Reading an antibody interface with PqqD

The target is coenzyme PQQ synthesis protein D (PqqD) from Clostridia: MKLKKEFLCHTTDQEAMLVPTGRAGFAGLVRGNKTLGIILNLLEKETTEAEIIAAMKARFDAPEEVLARDVRTALQNLRDVGALAE

The starting binder is an antibody Fv: VH: EVQLVESGGGVVQPGRSLRLSCAASGFTFSDYDMHWVRQAPGKGPEWVAVILRSGGLTHSADSVKGRFTISRDNSFNTLYLQMNSLGPEDTAVYYCARARHYESGVNLYDYFDFWGQGTLVTVSS VL: QSVLTQPPSVSGAPGQRVTISCTGSSSNPGYLNYVHWYQQLPGRAPKLLIFDNNRSSSGVPDRFSGSKSGTSASLAITGLQTEDEAYYYCQSNHGLIVSAVFGGGTKVTVL

Structure prediction before any mutation:
């Protein structure tokens, strides 16, 4: 899975945005915290849910089940707006 | 004391342009995302546009996309709305609003802890 | 875009309790996140009363309270006073959209 090219990712140290272009089929703006930014950066190239969870474990001192739930929720939200190519 | 003061409203004919300004004081303007929200007579508020605190990223409602441009000047603590190709459906009081956000999961969502007094835009032949 | 539904009006005598409902669309994935409430006095700008479902903004009297259950939220005004006569709007965000969604407003009339 990876981000579709119709979505532009912008991240800073504190927040992230996913901006649809005119062909994305989604008219809103996705905005998130630093955690979403890390997930979006990992999705700039082909990856898997398991690889994303592993990368999150390496960056955060949190229980794996909390990180896994956050990643799964973020991925489902991105699917719902049509931002993932699988 | 937080103050937001809108100006630039007035009566214009359809197809014309207006530029709204919002002067901010009493807070560090560059720390806040800012919005325009409008309210047509007898109706609830309608979100118009957002500009992030850095000024680099904006988003507008579909109803105004391509016609309205939000901008800011952090050195002068001022928010702007350039409104082109105005129609009768754009008649409303226009408010600038200071955003706060909450986290839900990894996402950020806005609410408005302070609003200006508004400026009336009337588009009439 | 989701629609927030409010009753167009409610009324009560001074000292009574009134409640204002705010109901979100059942459209998937348009469930309500946190709900915020604004008071708009006649001729005035909206003022934040309640944020994050039930948290009072600075300077808001204790007689104003908010709650949320599922896709429905409520603003309660107890000890109703004549100065509470105003329009009240709920606001939320739906899905992953940065934009705000507002209710159509409820006029509170003090009898």
């Amino acid at each position: 899975m990876k981000l579709k090219k119709e979505f532009l990712c912008h991240t800073t140290d504190q927040e992230a945005m996913l901006v649809p272009t005119g062909r994305a089929g989604f008219a809103g703006l996705v905005r998130g915290n630093k955690t979403l930014g890390i997930i979006l950066n990992l999705l700039e190239k082909e990856t898997t849910e398991a690889e994303i969870i592993a990368a999150m474990k390496a960056r955060f001192d949190a229980p794996e089940e909390v990180l896994a739930r956050d990643v799964r929720t973020a991925l489902q939200n991105l699917r719902d707006v049509g931002a993932l190519a699988e | 004391e937080v103050q937001l003061v809108e100006s630039g409203g007035g009566v214009v004919q359809p197809g014309r342009s207006l530029r709204l300004s919002c002067a901010a004081s009493g807070f560090t303007f560059s720390d806040y995302d800012m919005h325009w929200v409008r309210q047509a007579p007898g109706k609830g508020p309608e979100w118009v546009a957002v500009i992030l605190r850095s000024g680099g990223l904006t988003h507008s409602a579909d109803s105004v996309k391509g016609r309205f441009t939000i901008s800011r000047d952090n050195s002068f603590n001022t928010l702007y709305l350039q409104m082109n190709s105005l129609g009768p459906e754009d008649t409303a009081v226009y408010y600038c609003a200071r955003a706060r956000h909450y986290e839900s999961g990894v996402n950020l969502y806005d609410y408005f802890d302070f609003w200006g007094q508004g400026t009336l835009v009337t588009v009439s032949s | 875009q989701s629609v927030l539904t409010q009753p167009p009006s409610v009324s009560g005598a001074p000292g009574q309790r009134v409640t204002i409902s705010c109901t979100g669309s059942s459209s998937n994935p348009g469930y309500l996140n946190y709900v915020h409430w604004y008071q708009q006095l006649p001729g005035r700008a909206p003022k934040l009363l309640i944020f994050d479902n039930n948290r009072s903004s600075s300077g808001v009297p204790d007689r104003f309270s908010g709650s949320k259950s599922g896709t429905s939220a409520s603003l309660a005004i107890t000890g109703l006073q004549t100065e509470d006569e105003a329009y009240y709007y709920c606001q939320s965000n739906h899905g992953l959209i940065v934009s705000a969604v507002f209710g159509g407003g409820t006029k509170v009339t003090v009898l």

Binder residues carry H: or L: for the heavy or light chain, numbered sequentially rather than by an antibody scheme; residues without a prefix are the target's. Every structure and outcome here is predicted, and none is measured.

The site spans strand residues H10, M17 and V30 to G32, the loop from F26 to L29, and helical residues including L36 and N77. At the start, CDR-H2 lies against M17, CDR-L3 follows the loop, and CDR-H3 pairs its backbone with R31 and N33. H:D33 and H:D110 form salt bridges with R31.

Does H:S54→V make the binder stick better? Yes, predicted binding improves. This CDR-H2 serine has no steady contact, whereas valine packs against T12 and M17, and nearby H:L52 and H:L57 now reach L29. The added nonpolar surface probably suits the greasy methionine. This becomes the working design.

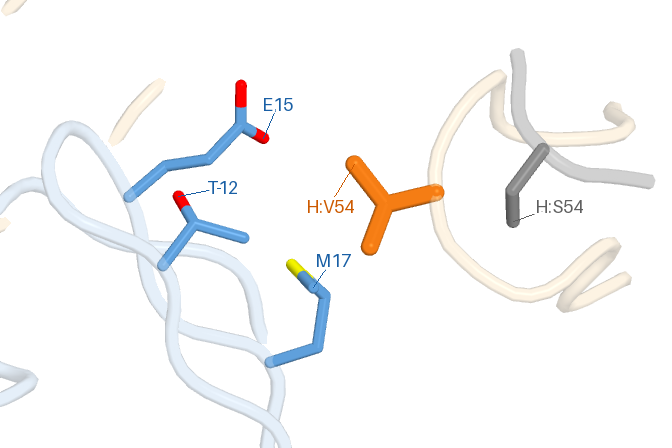
H:S54→V near T12, E15 and M17, with the old binder laid onto the new pose, the old side chain gray, the new orange and target residues blue. In every panel, a dashed line is a polar contact in that particular model; the discussion ignores those that don't recur across predictions.

Would H:T58→L compromise the hold on the target? Unlikely; the predicted hold stays about the same. Threonine and leucine both merely graze L29, so extra hydrophobicity seems to have little to work with here. Threonine stays.

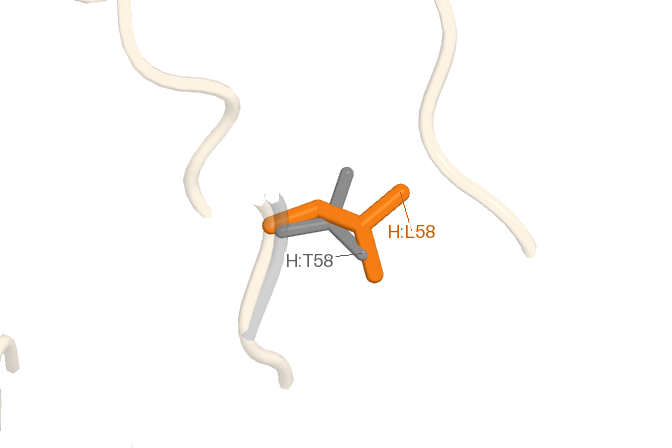
H:T58→L, with no target residue close enough to draw.

Would H:R53→K/L:I97→V make the binder better? Probably not; the prediction looks unchanged. Lysine keeps arginine's salt bridge to E15 while shedding a close approach to the like-charged R31. In CDR-L3, valine covers F26 and G28 as isoleucine does. Neither conservative mutation is kept.

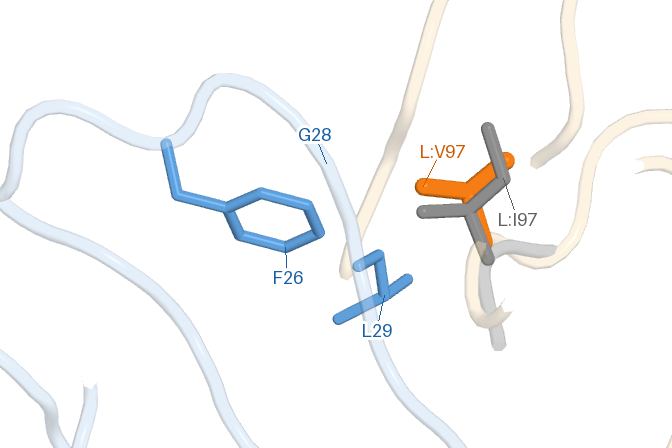
L:I97→V beside F26, G28 and L29.

What does H:Y109→W/L:I97→A do to binding? It strengthens predicted binding. Neither aromatic residue at H:109, in CDR-H3, touches the target steadily. Alanine still meets F26 and G28, and neighboring L:L96 gains D80. A small side chain may let the loops sit closer, but the two mutations cannot be separated. Both enter the working design.

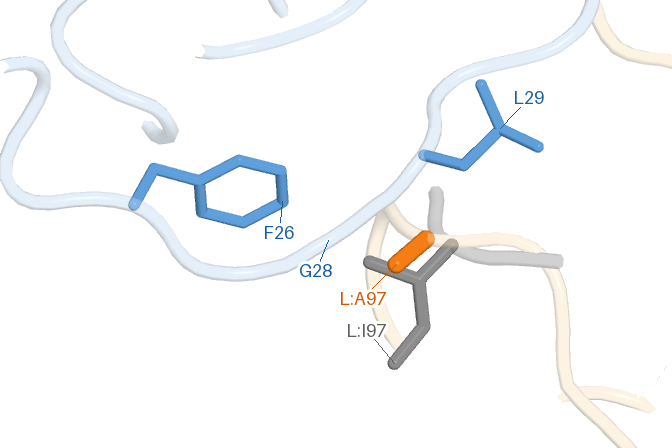
L:I97→A beside F26, G28 and L29.

Is H:L52→T/H:L108→K harmful or helpful? Very harmful, by the prediction. In the working design, H:L52 packs against M17, L29 and R31, while H:L108 lies along R31 to N33 and bonds to the R31 backbone. The variant has no reliable pose, so its contacts are unknown. Lost nonpolar packing or a positive charge beside R31 could be responsible. Both leucines stay.

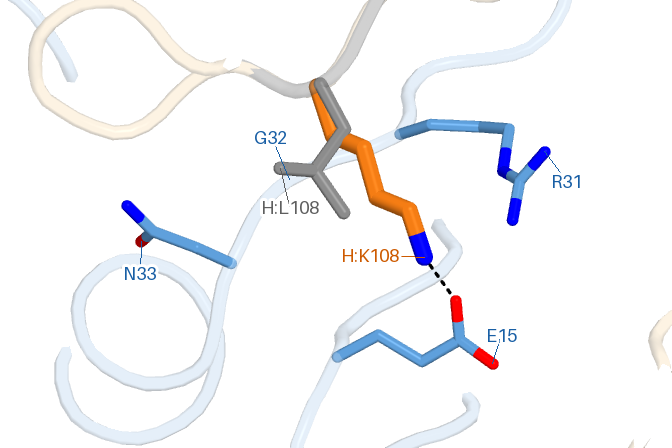
H:L108→K with E15, R31, G32 and N33.

Which direction does binding move with L:L96→N/L:A97→N? Sharply downward, in the model. L:L96 rests on N77, D80 and V81, but its replacement turns to F26 and G28, while L:N97 shifts to hydrogen bond with the L29 and R31 backbone. CDR-L3 appears to slip out of register, and the new bonds apparently do not repay the lost helix packing. The pair is dropped.

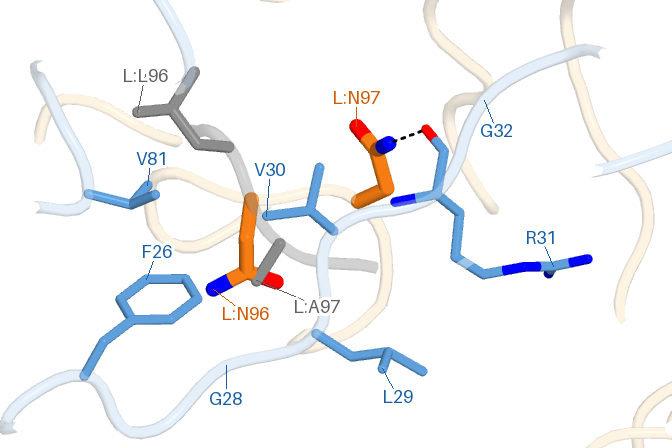
L:L96→N/L:A97→N with F26 through G32 and V81.

Does L:A97→L improve the grip? No, predicted binding gets worse. Leucine meets the same F26 and G28 as alanine, so the contacts alone do not explain it. Glycine offers a flat surface rather than a pocket, and leucine's shape may fit it poorly. Alanine stays.

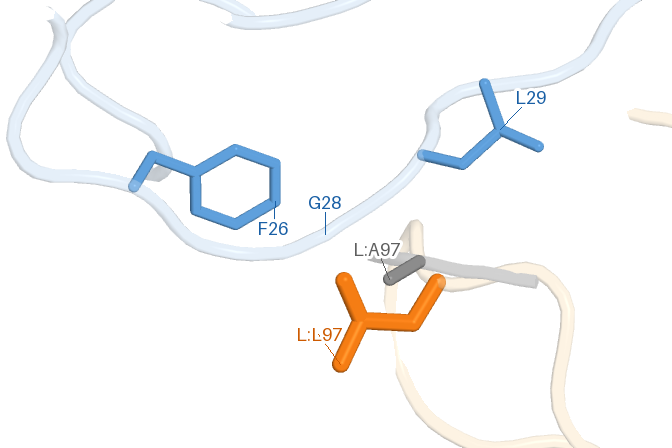
L:A97→L beside F26, G28 and L29.

Would H:H59→I/H:G105→T compromise the hold? Yes, severely, according to the prediction. H:H59 lies over G28 and L29, and the backbone of H:G105, in CDR-H3, hydrogen bonds to N33. With the mutations, the binder cannot be placed with confidence. A branched residue might distort a turn that needs glycine, though losing the flat histidine ring could equally matter. Neither is kept.

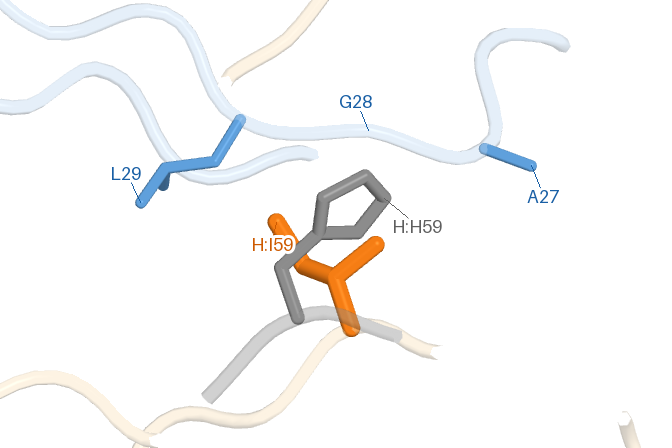
H:H59→I with A27, G28 and L29.

Would H:L52→I/H:R53→K make the binder better? Probably not; the prediction looks worse. Lysine preserves the E15 salt bridge, while isoleucine keeps M17 and R31 but loses L29. Since lysine was tolerated in an earlier pair, suspicion falls on isoleucine's different branching, without proof. The working design stands.

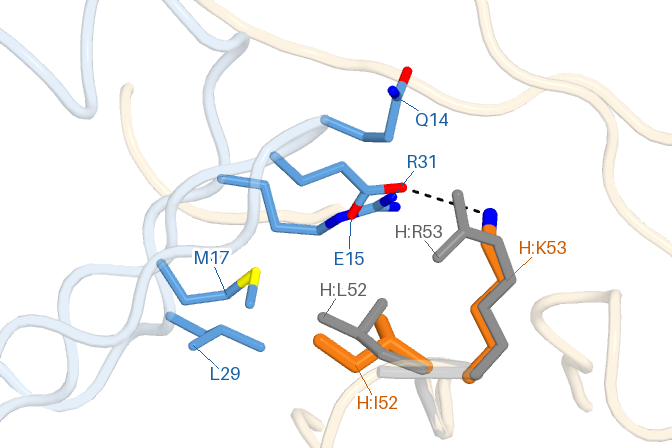
H:L52→I/H:R53→K with E15, M17, L29 and R31.

What does H:L52→I/L:A97→H do to binding? It greatly weakens predicted binding. Isoleucine retains all of leucine's partners this time, and histidine adds L29 to F26 and G28. Yet H:V54 loses M17 and H:L57 loses L29. Either mutation might be nudging CDR-H2 out of place, and both are discarded.

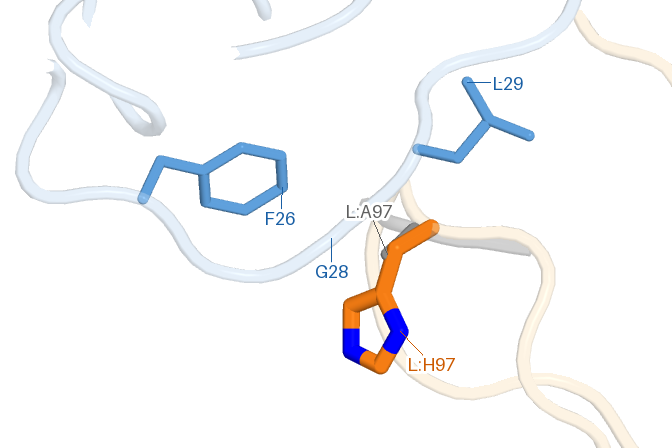
L:A97→H beside F26, G28 and L29.

Is H:L52→F harmful or helpful? Harmful, the model suggests. Phenylalanine touches M17, L29 and R31 just as leucine does, but its neighbors rearrange: H:V54 leaves M17, H:L57 trades L29 for H10, and L:L96 loses D80. The ring is probably too bulky for this spot, so leucine stays.

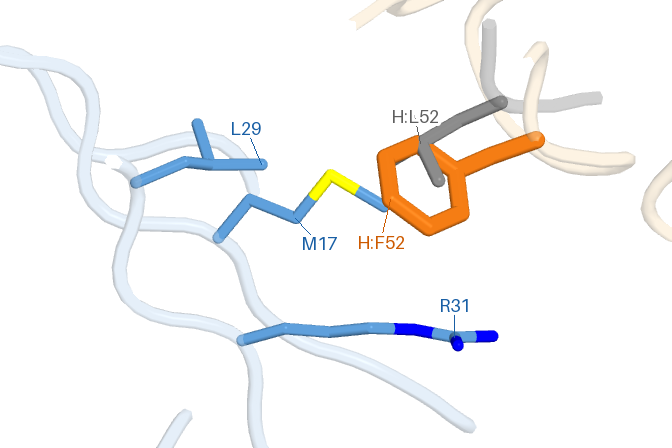
H:L52→F among M17, L29 and R31.

Which direction does binding move with H:L57→F/H:N107→Y? Strongly upward, in the prediction. Phenylalanine keeps leucine's contacts with M17, V19 and L29 and extends to H10. In CDR-H3, tyrosine gives up asparagine's bond to the R31 backbone, but packs against V30, L36 and N77 and hydrogen bonds to N77. H:L108 also gains a hydrogen bond to R31. Both rings plausibly cover nonpolar surface that smaller residues leave open, though their shares are unknown. Both join the working design.

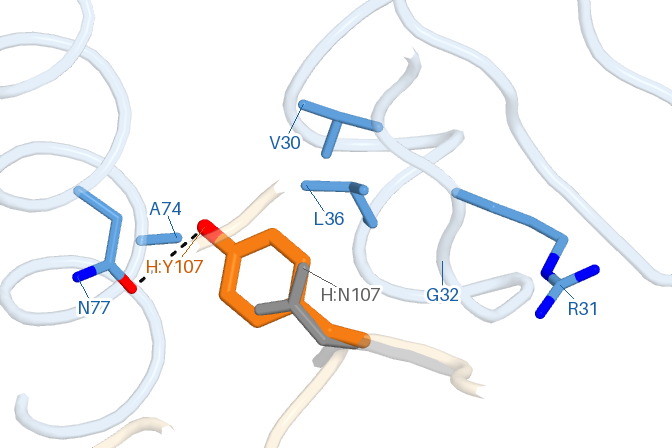
H:N107→Y among V30, L36, A74 and N77.

Does H:Y107→V/H:W109→Q make the binder stick better? No, predicted binding falls. Valine only brushes V30 and N77, losing L36 and the hydrogen bond to N77. Tryptophan only skims R31, and glutamine makes no steady contact. The missing tyrosine is the likelier cause, although tryptophan could be supporting the loop. The pair is dropped.

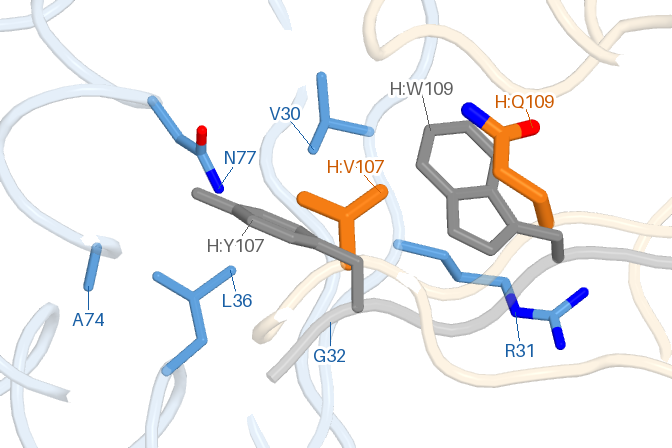
H:Y107→V/H:W109→Q with V30, R31, L36 and N77.

Would H:L52→V/H:F57→Y compromise the hold? Unlikely; the modelled hold is about the same. Valine keeps M17 and L29 but loses R31. Tyrosine leaves M17, retains H10, V19 and L29, and adds a hydrogen bond to H10. Both may be tolerated, or a gain may offset a loss. The working design is unchanged.

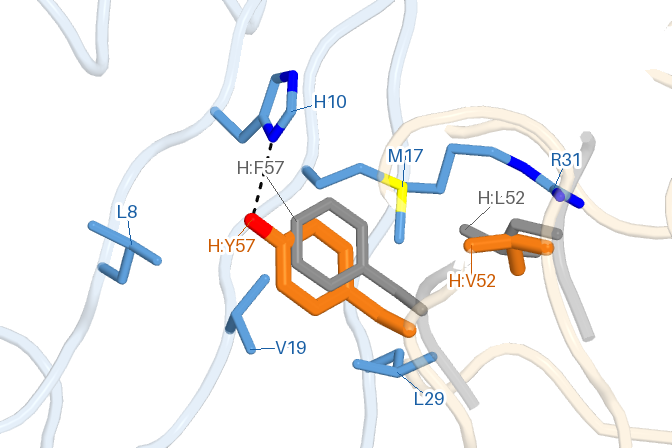
H:L52→V/H:F57→Y with H10, M17, V19, L29 and R31.

Would L:G30→R make the binder better? Probably not; predicted binding looks unchanged. Neither residue at this CDR-L1 position makes steady contact, so the new charge seemingly finds no partner. Glycine stays.

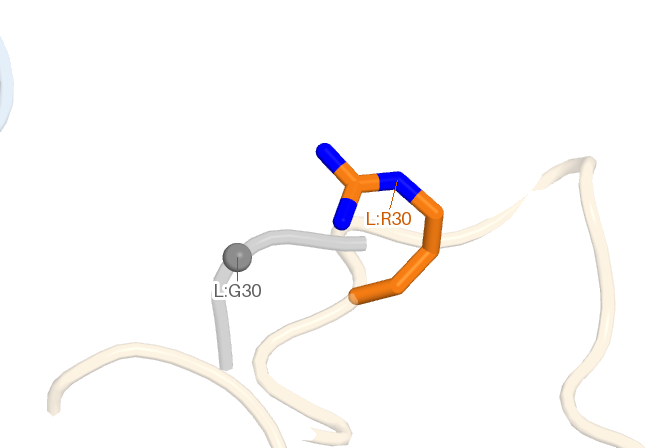
L:G30→R, with the old binder laid onto the new pose and no target residue close enough to draw.

What does H:F57→V do to binding? It weakens predicted binding a great deal. Valine still touches M17 and L29 but cannot reach H10 or V19, and H:L108 loses a hydrogen bond to R31. This lone mutation suggests that hydrophobicity is not enough here without reach. Phenylalanine stays.

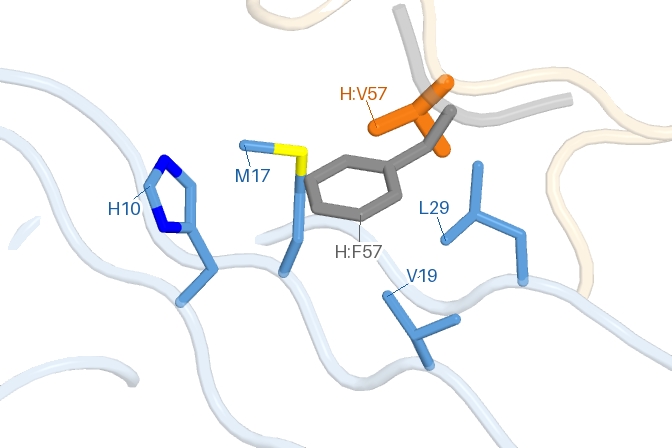
H:F57→V beside H10, M17, V19 and L29.

The best design carries H:S54→V/H:L57→F/H:N107→Y/H:Y109→W/L:I97→A. It is predicted to bind far better than the start, with a confidently modelled interface.

Its sequence is: VH: EVQLVESGGGVVQPGRSLRLSCAASGFTFSDYDMHWVRQAPGKGPEWVAVILRVGGFTHSADSVKGRFTISRDNSFNTLYLQMNSLGPEDTAVYYCARARHYESGVYLWDYFDFWGQGTLVTVSS VL: QSVLTQPPSVSGAPGQRVTISCTGSSSNPGYLNYVHWYQQLPGRAPKLLIFDNNRSSSGVPDRFSGSKSGTSASLAITGLQTEDEAYYYCQSNHGLAVSAVFGGGTKVTVL

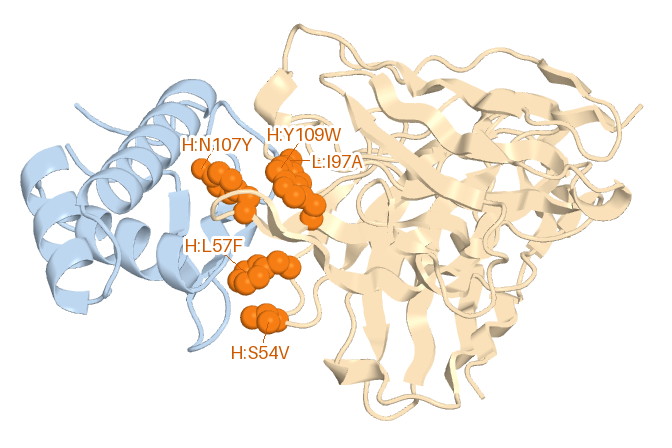
The final complex, with the target pale blue, the binder pale orange and side chains that differ from the start as orange spheres.

So what does this target want? The predictions favor an aromatic ring at H:57 spanning H10, M17, V19 and L29, supported by valine at H:54 and leucine at H:52. They favor tyrosine at H:107, reaching V30, L36 and N77, with leucine at L:96 nearby and alanine at L:97 against G28. The best model also retains the salt bridges from H:D33 and H:D110 to R31 and from H:R53 to E15, plus backbone pairing through H:V106, H:L108 and L:V98.

The predictions argue against valine at H:57, phenylalanine at H:52 and leucine at L:97. On the weaker evidence of paired mutations, they also discourage shrinking H:Y107, putting polar residues at H:52, H:108, L:96 or L:97, and replacing H:H59 or H:G105 with branched residues.